# Mutating a minibinder against a Sphingomonadales PIN domain-containing protein

The target is a PIN domain-containing protein from Sphingomonadales.

Target sequence: MIDAQFDSDILIDALNGVEAARGEIRRAGRKSISRVSWTEVMSAADPASVKAVEAFLGCFQVEEIGDAVARRAAALRAERKGLTLADAFVLATAQISGRILVTRNIKVFPASMPGIRVPYTL

Starting binder sequence: QYRFSSRAIRLALGFVYEFLQERRRRRRRRRYDSDDDDYDADEDDEVYDRLYRRVRRLMREFRRRRRRR

This is the structural model for those sequences.
Amino acid sequence: MIDAQFDSDILIDALNGVEAARGEIRRAGRKSISRVSWTEVMSAADPASVKAVEAFLGCFQVEEIGDAVARRAAALRAERKGLTLADAFVLATAQISGRILVTRNIKVFPASMPGIRVPYTL
Amino acid sequence: QYRFSSRAIRLALGFVYEFLQERRRRRRRRRYDSDDDDYDADEDDEVYDRLYRRVRRLMREFRRRRRRR
């Protein structure tokens, strides 16, 4: 079992019943998401689904953006032109917490990157 | 961009329920097997108990909505 942070695309896949995403979540040890990913998924929920989506997200430890995460995100942005602020916070959160970032966003987080797991493609 | 169908809502609630049951089984096993680990994360347990009750309420609410009238 590994401690994992799940990106929003994995979370949305799980909410839509993608078994590969659900399997990744079940196999993880401690399960976390960044507050950025929480916000992204919540923003995708219509009024009828908001309560259920929030309950689903409640299964994860939500990592907040504190000073250490913000400083790391700033360094990541300085190193990579084109890295969005949201993606910088997501990556920084995983790095500061020492968790593997599980994602399908291979354009930003290629599987060859240290600390990245790309578990499936759709 | 992102859309969640009524099927996705039911699947999300079912998945949450499964996760919470597995966490409760793991907690019981840890207490049974541990000889000196008395840390039990009471704060986390309370949070998950509230979530469990909320999930059960939502599942009943969605069943009643299909009934209508």
């Amino acid at each position: 079992m590994i401690d994992a942070q799940f990106d929003s695309d994995i979370l949305i896949d799980a909410l839509n019943g993608v078994e590969a995403a659900r399997g990744e979540i079940r196999r993880a040890g401690r399960k976390s998401i960044s507050r950025v990913s929480w916000t992204e998924v919540m923003s995708a929920a219509d009024p009828a689904s908001v309560k259920a989506v929030e309950a689903f997200l409640g299964c994860f430890q939500v990592e907040e953006i504190g000073d250490a995460v913000a400083r790391r995100a700033a360094a990541l942005r300085a190193e990579r032109k084109g890295l969005t602020l949201a993606d910088a916070f997501v990556l920084a959160t995983a790095q500061i917490s020492g968790r593997i970032l599980v994602t399908r966003n291979i354009k930003v987080f290629p599987a060859s990157m240290p600390g990245i797991r790309v578990p499936y493609t759709l | 961009q992102y859309r969640f169908s009524s099927r996705a809502i039911r699947l999300a609630l079912g998945f949450v329920y499964e996760f919470l049951q597995e966490r409760r089984r793991r907690r019981r096993r840890r207490r049974y097997d541990s000889d000196d680990d008395d840390y039990d994360a009471d704060e986390d347990d309370e949070v998950y108990d509230r979530l469990y009750r909320r999930v059960r309420r939502l599942m009943r609410e969605f069943r009643r909505r299909r009934r209508r009238r």

All structures and binding effects here come from computation, not measurement.

## The binder's N-terminal loop and first helix

Problem: Does Ile9Tyr, in the first helix, leave the binder's affinity intact?

Solution: No, predicted affinity drops. Neither this mutant nor the starting design docks convincingly, so contacts cannot explain why. The starting design remains the current lead.

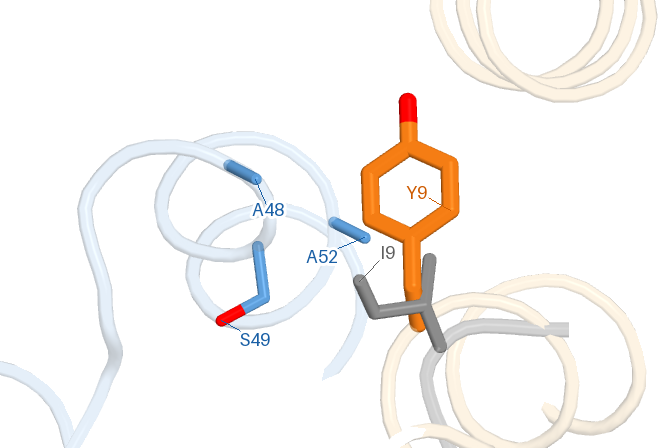
Ile9Tyr is shown with the old side chain in gray, the new one in orange, and target Ala48, Ser49 and Ala52 in blue. Each close-up shows one of several predicted models, with close polar atoms joined by dashes; the discussion ignores those that don't recur across predictions.

Problem: How does Tyr2Pro, in the loop, alter the way the binder recognises the target?

Solution: Predicted recognition is about the same. The proline only grazes target Ala44, and the mutation is not kept.

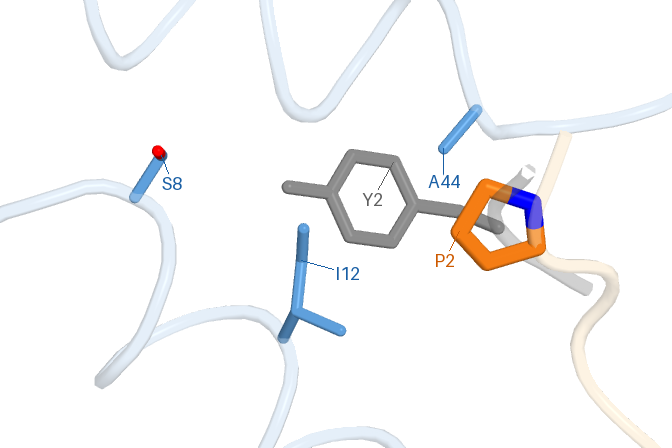
Tyr2Pro is shown with target Ser8, Ile12 and Ala44.

Problem: Is Ala8Gly, in the first helix, likely to hurt the interaction?

Solution: No, it is predicted to help greatly. The binder now adopts a definite pose, with its Gly8 lightly touching target Leu15 and Asn16. Glycine usually destabilises a helix, but losing the methyl group may let this one settle closer to the target. This mutant becomes the current lead.

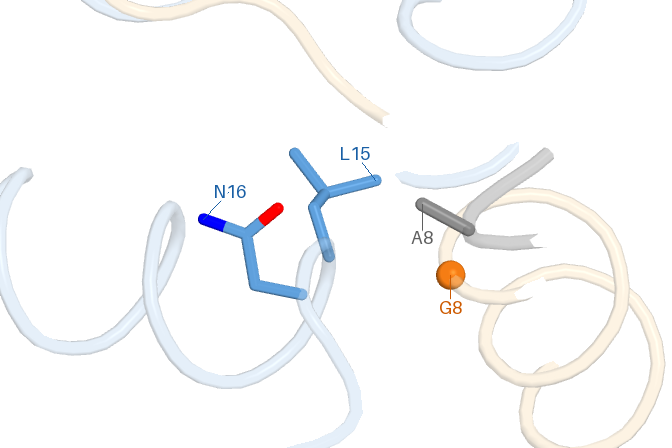
Ala8Gly is shown with target Leu15 and Asn16.

Problem: Does Phe4Tyr, in the loop, leave affinity intact?

Solution: Predicted affinity actually increases. Phenylalanine already nestles among target Ile12, Leu15, Ala44, Ala45 and Val53. Tyrosine keeps these hydrophobic contacts, reaches target Val41 and hydrogen-bonds to its backbone, while binder Arg3 gains contact with target Ile12. The added hydroxyl probably helps by finding a polar partner within a greasy pocket. The mutation joins the current lead.

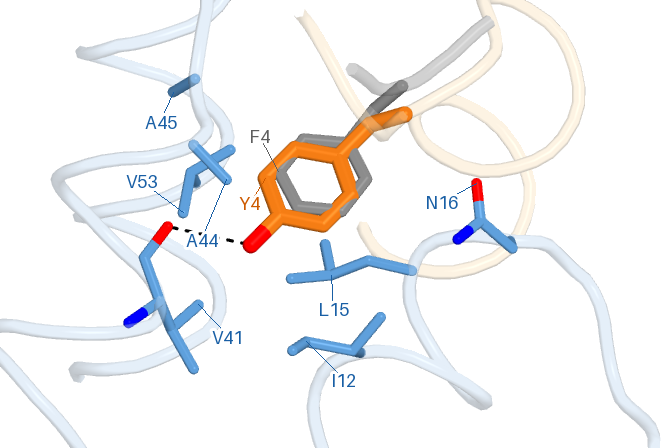
Phe4Tyr is shown with target Ile12, Leu15, Val41, Ala44, Ala45 and Val53.

Problem: How does Gly14Ser, in the first helix, alter recognition?

Solution: Modelled recognition is essentially unchanged. Neither residue makes lasting contact with the target, and glycine stays.

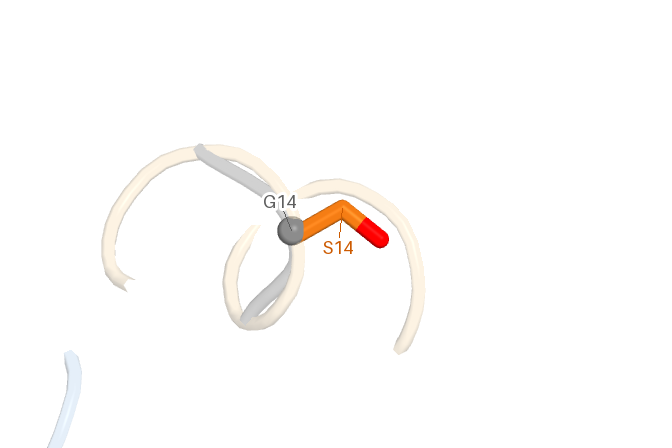
Gly14Ser is shown with no target residue close enough to draw.

## The second helix and its partners across the interface

Problem: Are Tyr4Phe, Gly8Ala and the second-helix mutation Phe62Leu together likely to hurt the interaction?

Solution: Yes, the predicted harm is large. Binder residue 4 loses its hydrogen bond to target Val41, residue 8 regains its methyl group, and residue 62 lets go of target Ala52. Other loop contacts also disappear, and gains along the first helix do not compensate. Undoing two helpful mutations is the likely cause, though their shares cannot be separated. The current lead stands.

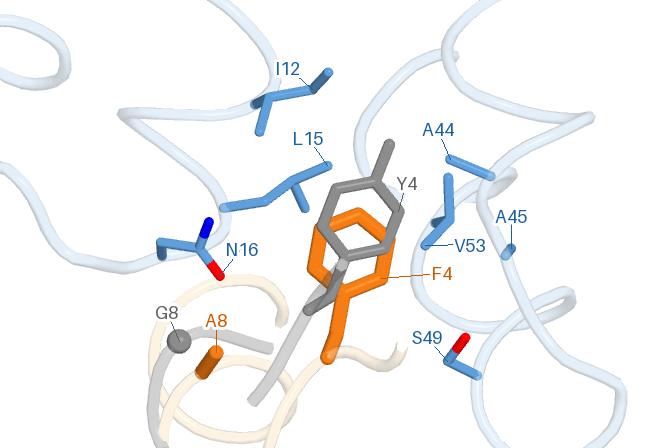
Tyr4Phe and Gly8Ala are shown with target Leu15, Asn16, Ala44, Ala45 and Val53.

Problem: Does Ile9Ser, combined with Phe62Ser and Arg65Thr in the second helix, leave affinity intact?

Solution: No, predicted affinity drops sharply. In the current lead, Ile9 rests against target Ser49, Phe62 meets target Ala52 and Arg65 brushes target Ala48. The mutant has no reliable placement and is discarded. Lost hydrophobic surface may be responsible, but no single mutation can be blamed.

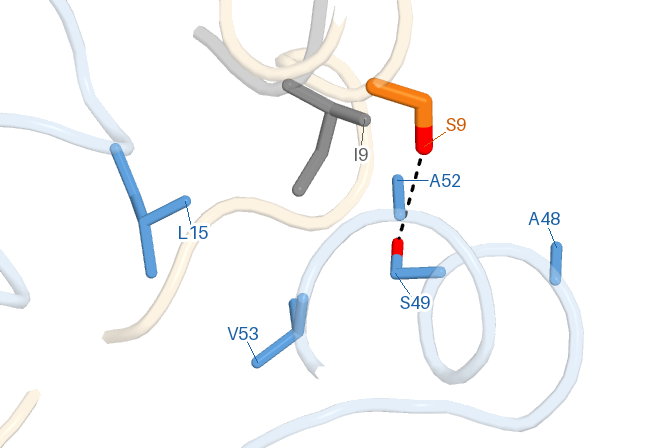
Ile9Ser is shown with target Leu15, Ala48, Ser49, Ala52 and Val53.

Problem: How does Leu58Trp, in the second helix, alter recognition?

Solution: Predicted recognition worsens. Leucine lies against target Lys51, and tryptophan also reaches target Ala52 and Ala55. However, binder Leu51 loses target Ala55 and Gly58, and binder Phe15 changes partners. The rigid ring may shift how both helices sit, so leucine stays.

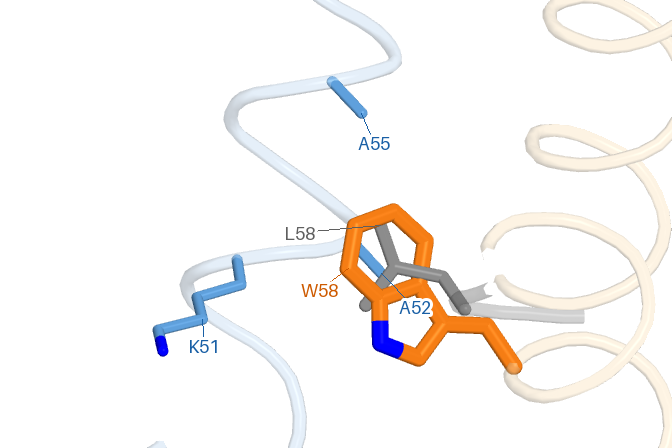
Leu58Trp is shown with target Lys51, Ala52 and Ala55.

Problem: Is Leu58Tyr likely to hurt the interaction?

Solution: Yes, it is predicted to hurt badly. Tyrosine still meets target Lys51, but binder Phe62 loses target Ala52, and binder Phe15 again trades target Arg22 for Phe56 and Cys59. Aromatic rings seem to fit this position poorly, although the contacts do not explain why tyrosine fares worse than the larger tryptophan. Leucine is retained.

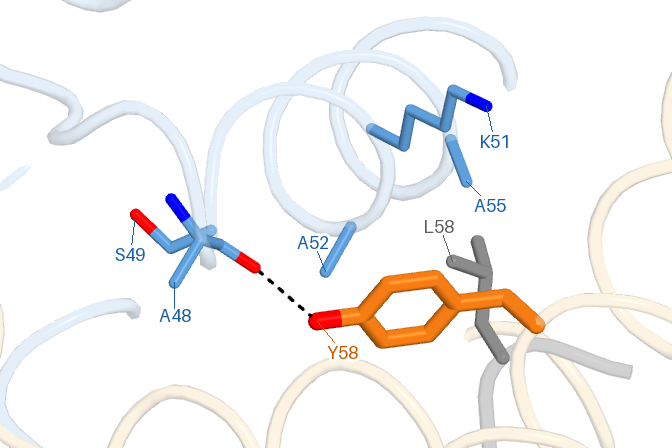
Leu58Tyr is shown with target Ala48, Lys51, Ala52 and Ala55.

Problem: Does Phe62Gly leave affinity intact?

Solution: Yes, predicted affinity is about the same. Removing the ring ends its contact with target Ala52, which therefore seems dispensable. This also suggests that position 62 is not the main cause of the losses in the earlier triple mutants. The mutation is not kept.

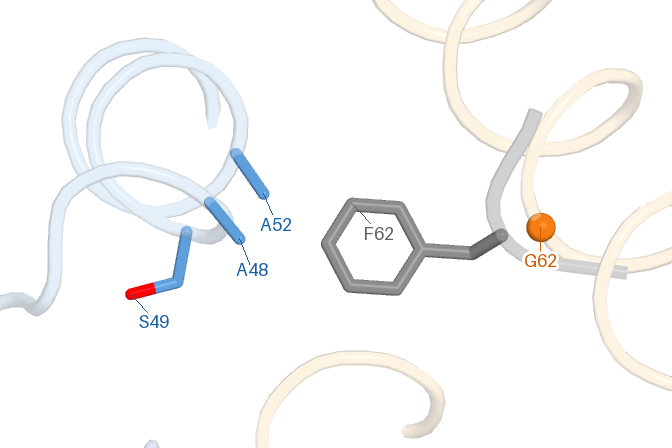
Phe62Gly is shown with target Ala48, Ser49 and Ala52.

## The first helix's aromatic face and the loop

Problem: How does Phe19Tyr, in the first helix, alter recognition?

Solution: Computed recognition hardly changes. Either ring lies against target Lys31 and Cys59, and the hydroxyl finds no new partner. Binder Tyr2 and Arg3 lose some contacts without evident cost. The current lead keeps phenylalanine.

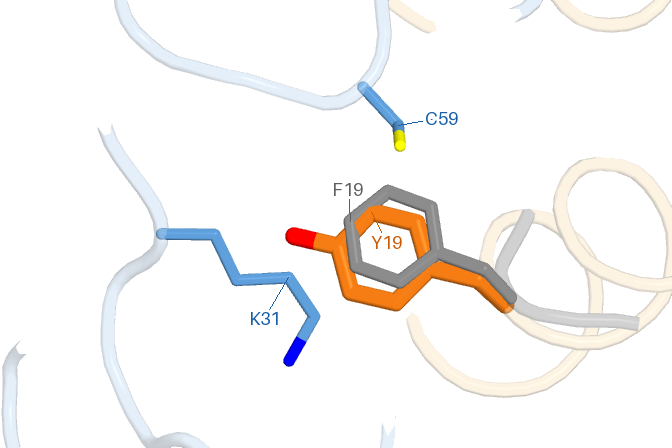
Phe19Tyr is shown with target Lys31 and Cys59.

Problem: Is Phe15Tyr, one helical turn away, likely to hurt the interaction?

Solution: No, the predicted interaction stays much the same. The ring keeps target Ile25 and Arg26 while exchanging target Arg22 for Cys59. Binder Glu18 gains a salt bridge to target Arg26, and some loop contacts lapse. The hydroxyl appears tolerated but is not carried forward.

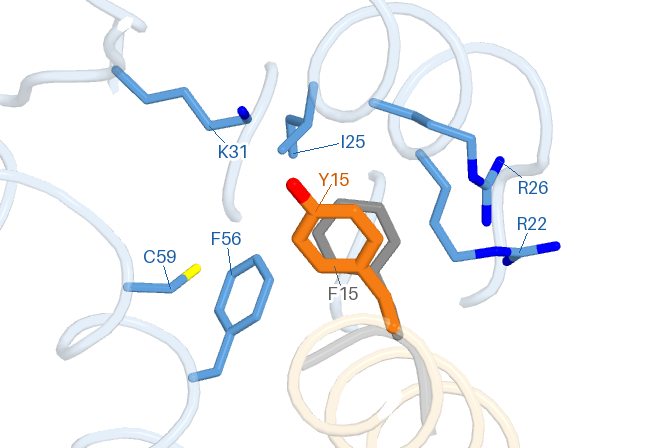
Phe15Tyr is shown with target Arg22, Ile25, Arg26 and Cys59.

Problem: Do Tyr2Gly and Ser5Thr in the loop, with Val16Ala in the first helix, leave affinity intact?

Solution: Predicted affinity actually rises. Binder Tyr2 lies across target Ala45, Asp46 and Pro47, whereas glycine uses its backbone to hydrogen-bond to that aspartate. Binder Thr5 preserves serine's backbone hydrogen bond to target Asn16. Binder Ala16 only skims target Phe56 and Cys59, which valine presses against, and those two residues gain contact with binder Phe15 and Leu51, respectively. The smaller side chain may make room for its neighbours, but no mutation is tested alone. All three enter the current lead.

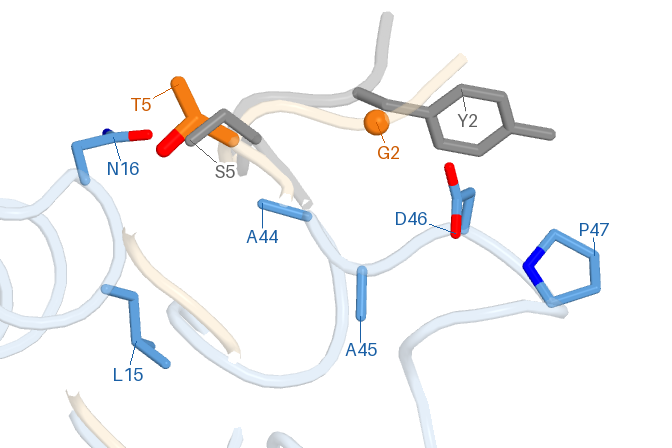
Tyr2Gly and Ser5Thr are shown with target Asn16, Ala45, Asp46 and Pro47.

Problem: How do Tyr4His, Phe15Tyr and Leu58Glu together alter recognition?

Solution: Predicted recognition worsens greatly, and the mutant no longer docks reliably. In the current lead, Tyr4 fills the hydrophobic pocket, Phe15 meets target Ile25, Arg26, Lys31 and Phe56, and Leu58 leans on target Lys51. Because Phe15Tyr alone is tolerated in the previous lead, suspicion falls on the smaller, more polar histidine, the charged glutamate, or both. None is kept.

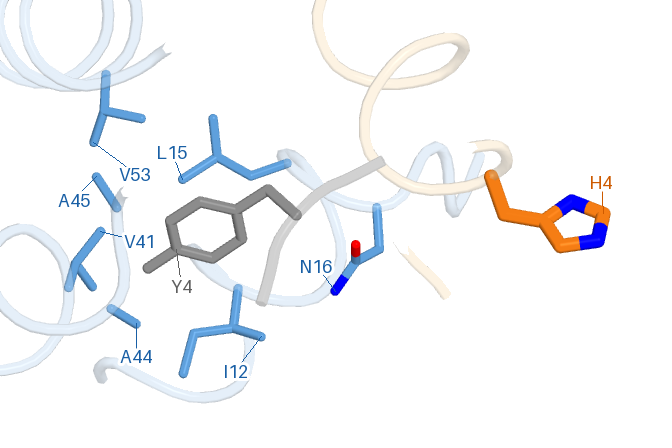
Tyr4His, laid onto the earlier design's pose, is shown with target Ile12, Leu15, Val41, Ala44 and Val53.

Problem: Are Gly2Tyr, Phe19Tyr and the second-helix mutation Met59Arg likely to hurt the interaction?

Solution: No, it is expected to stay about the same. Binder Tyr2 replaces glycine's hydrogen bond with contacts to target Ala45, Asp46 and Pro47. Binder Tyr19 keeps target Lys31 and Cys59, and binder residue 59 has no persistent contact either way. This hints that glycine is not essential at position 2. The current lead is unchanged.

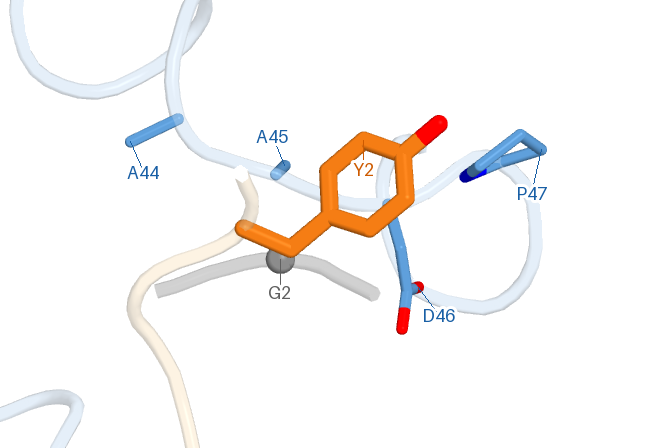
Gly2Tyr is shown with target Ala44, Ala45, Asp46 and Pro47.

## Where the two helices meet the target

Problem: Does Phe15Trp leave affinity intact?

Solution: No, predicted affinity falls. Tryptophan leaves the patch formed by target Ile25, Arg26, Lys31 and Phe56 for target Ala14, Gly17, Val18, Glu19 and Arg22. The first helix gains contacts with target Leu15, but binder Ile9, Leu11 and Phe19 lose target Ser49, Arg22 and Cys59, respectively. The double ring is probably too large for a site that accepts phenylalanine or tyrosine, and it is not kept.

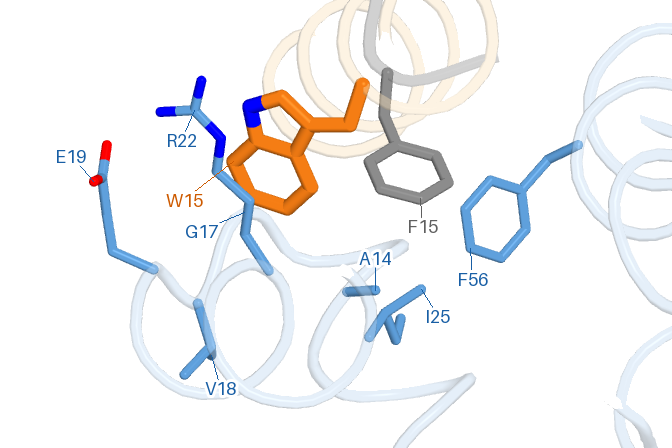
Phe15Trp is shown with target Ala14, Gly17, Val18, Glu19 and Arg22.

Problem: How does Phe19Tyr alone alter recognition by the current lead?

Solution: Predicted recognition is again about the same. Both rings contact target Lys31 and Cys59, so the hydroxyl seems to add little. Phenylalanine stays.

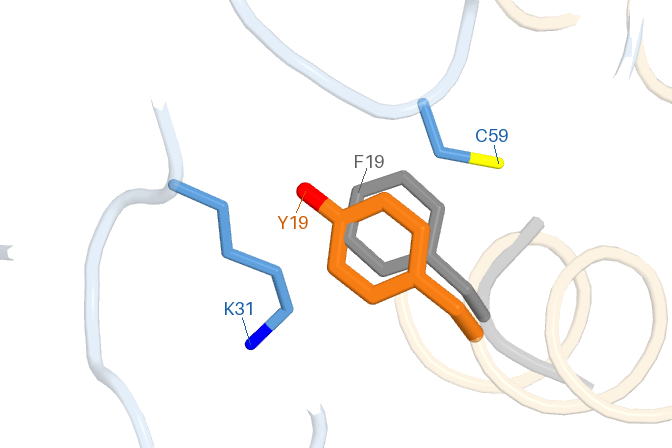
Phe19Tyr is shown beside target Lys31 and Cys59.

Problem: Is Arg54Lys, in the second helix, likely to hurt the interaction?

Solution: No, little change is predicted. Arginine brushes target Ala55, while lysine keeps the positive charge and grazes target Lys51 and Glu54. Binder Leu51 loses target Cys59 without clear cost. Position 54 appears peripheral, and the mutation is not adopted.

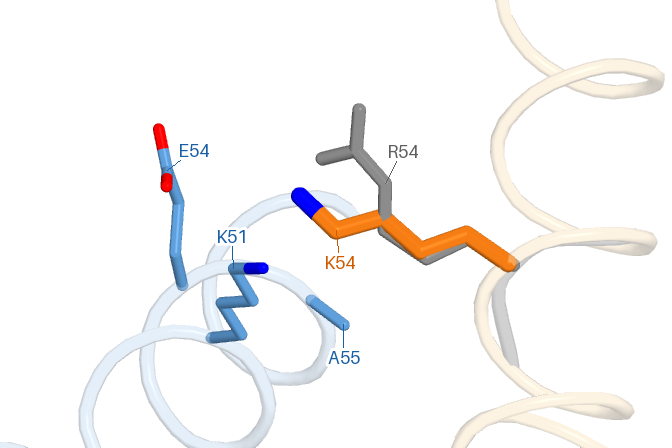
Arg54Lys is shown with target Lys51, Glu54 and Ala55.

## The whole interface

The best design carries Tyr2Gly, Phe4Tyr, Ser5Thr, Ala8Gly and Val16Ala. It has a confidently modelled interface and is predicted to bind far better than the starting design.

Final binder sequence: QGRYTSRGIRLALGFAYEFLQERRRRRRRRRYDSDDDDYDADEDDEVYDRLYRRVRRLMREFRRRRRRR

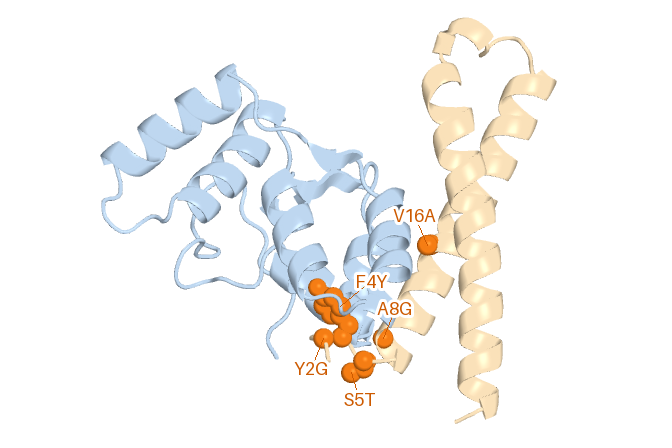
The final complex is shown with the target in pale blue, the binder in pale orange, and side chains that differ from the start as orange spheres.

In the binder's loop, the predictions favor tyrosine at position 4, with its ring in the hydrophobic pocket and a hydrogen bond to the backbone of target Val41. The backbone of binder residues 2, 3 and 5 adds hydrogen bonds to target Asn16, Ala44 and Asp46.

In the first helix, they favor glycine at position 8, facing target Leu15 and Asn16, and accept phenylalanine or tyrosine at positions 15 and 19. Binder Ile9, Leu11, Ala12 and Leu13 complete this nonpolar face. Binder Ala16 is supported only in combination with Gly2 and Thr5. In the second helix, leucine is favored at position 58, against target Lys51, while binder Leu51 covers target Ala55, Gly58 and Cys59. The ring at binder position 62 appears optional.

The predictions argue against alanine at binder position 8, tryptophan at 15, tryptophan or tyrosine at 58 and, in the starting design, tyrosine at 9. More polar replacements at 4, 9 and 58 also look risky, though they appear only in combined mutants.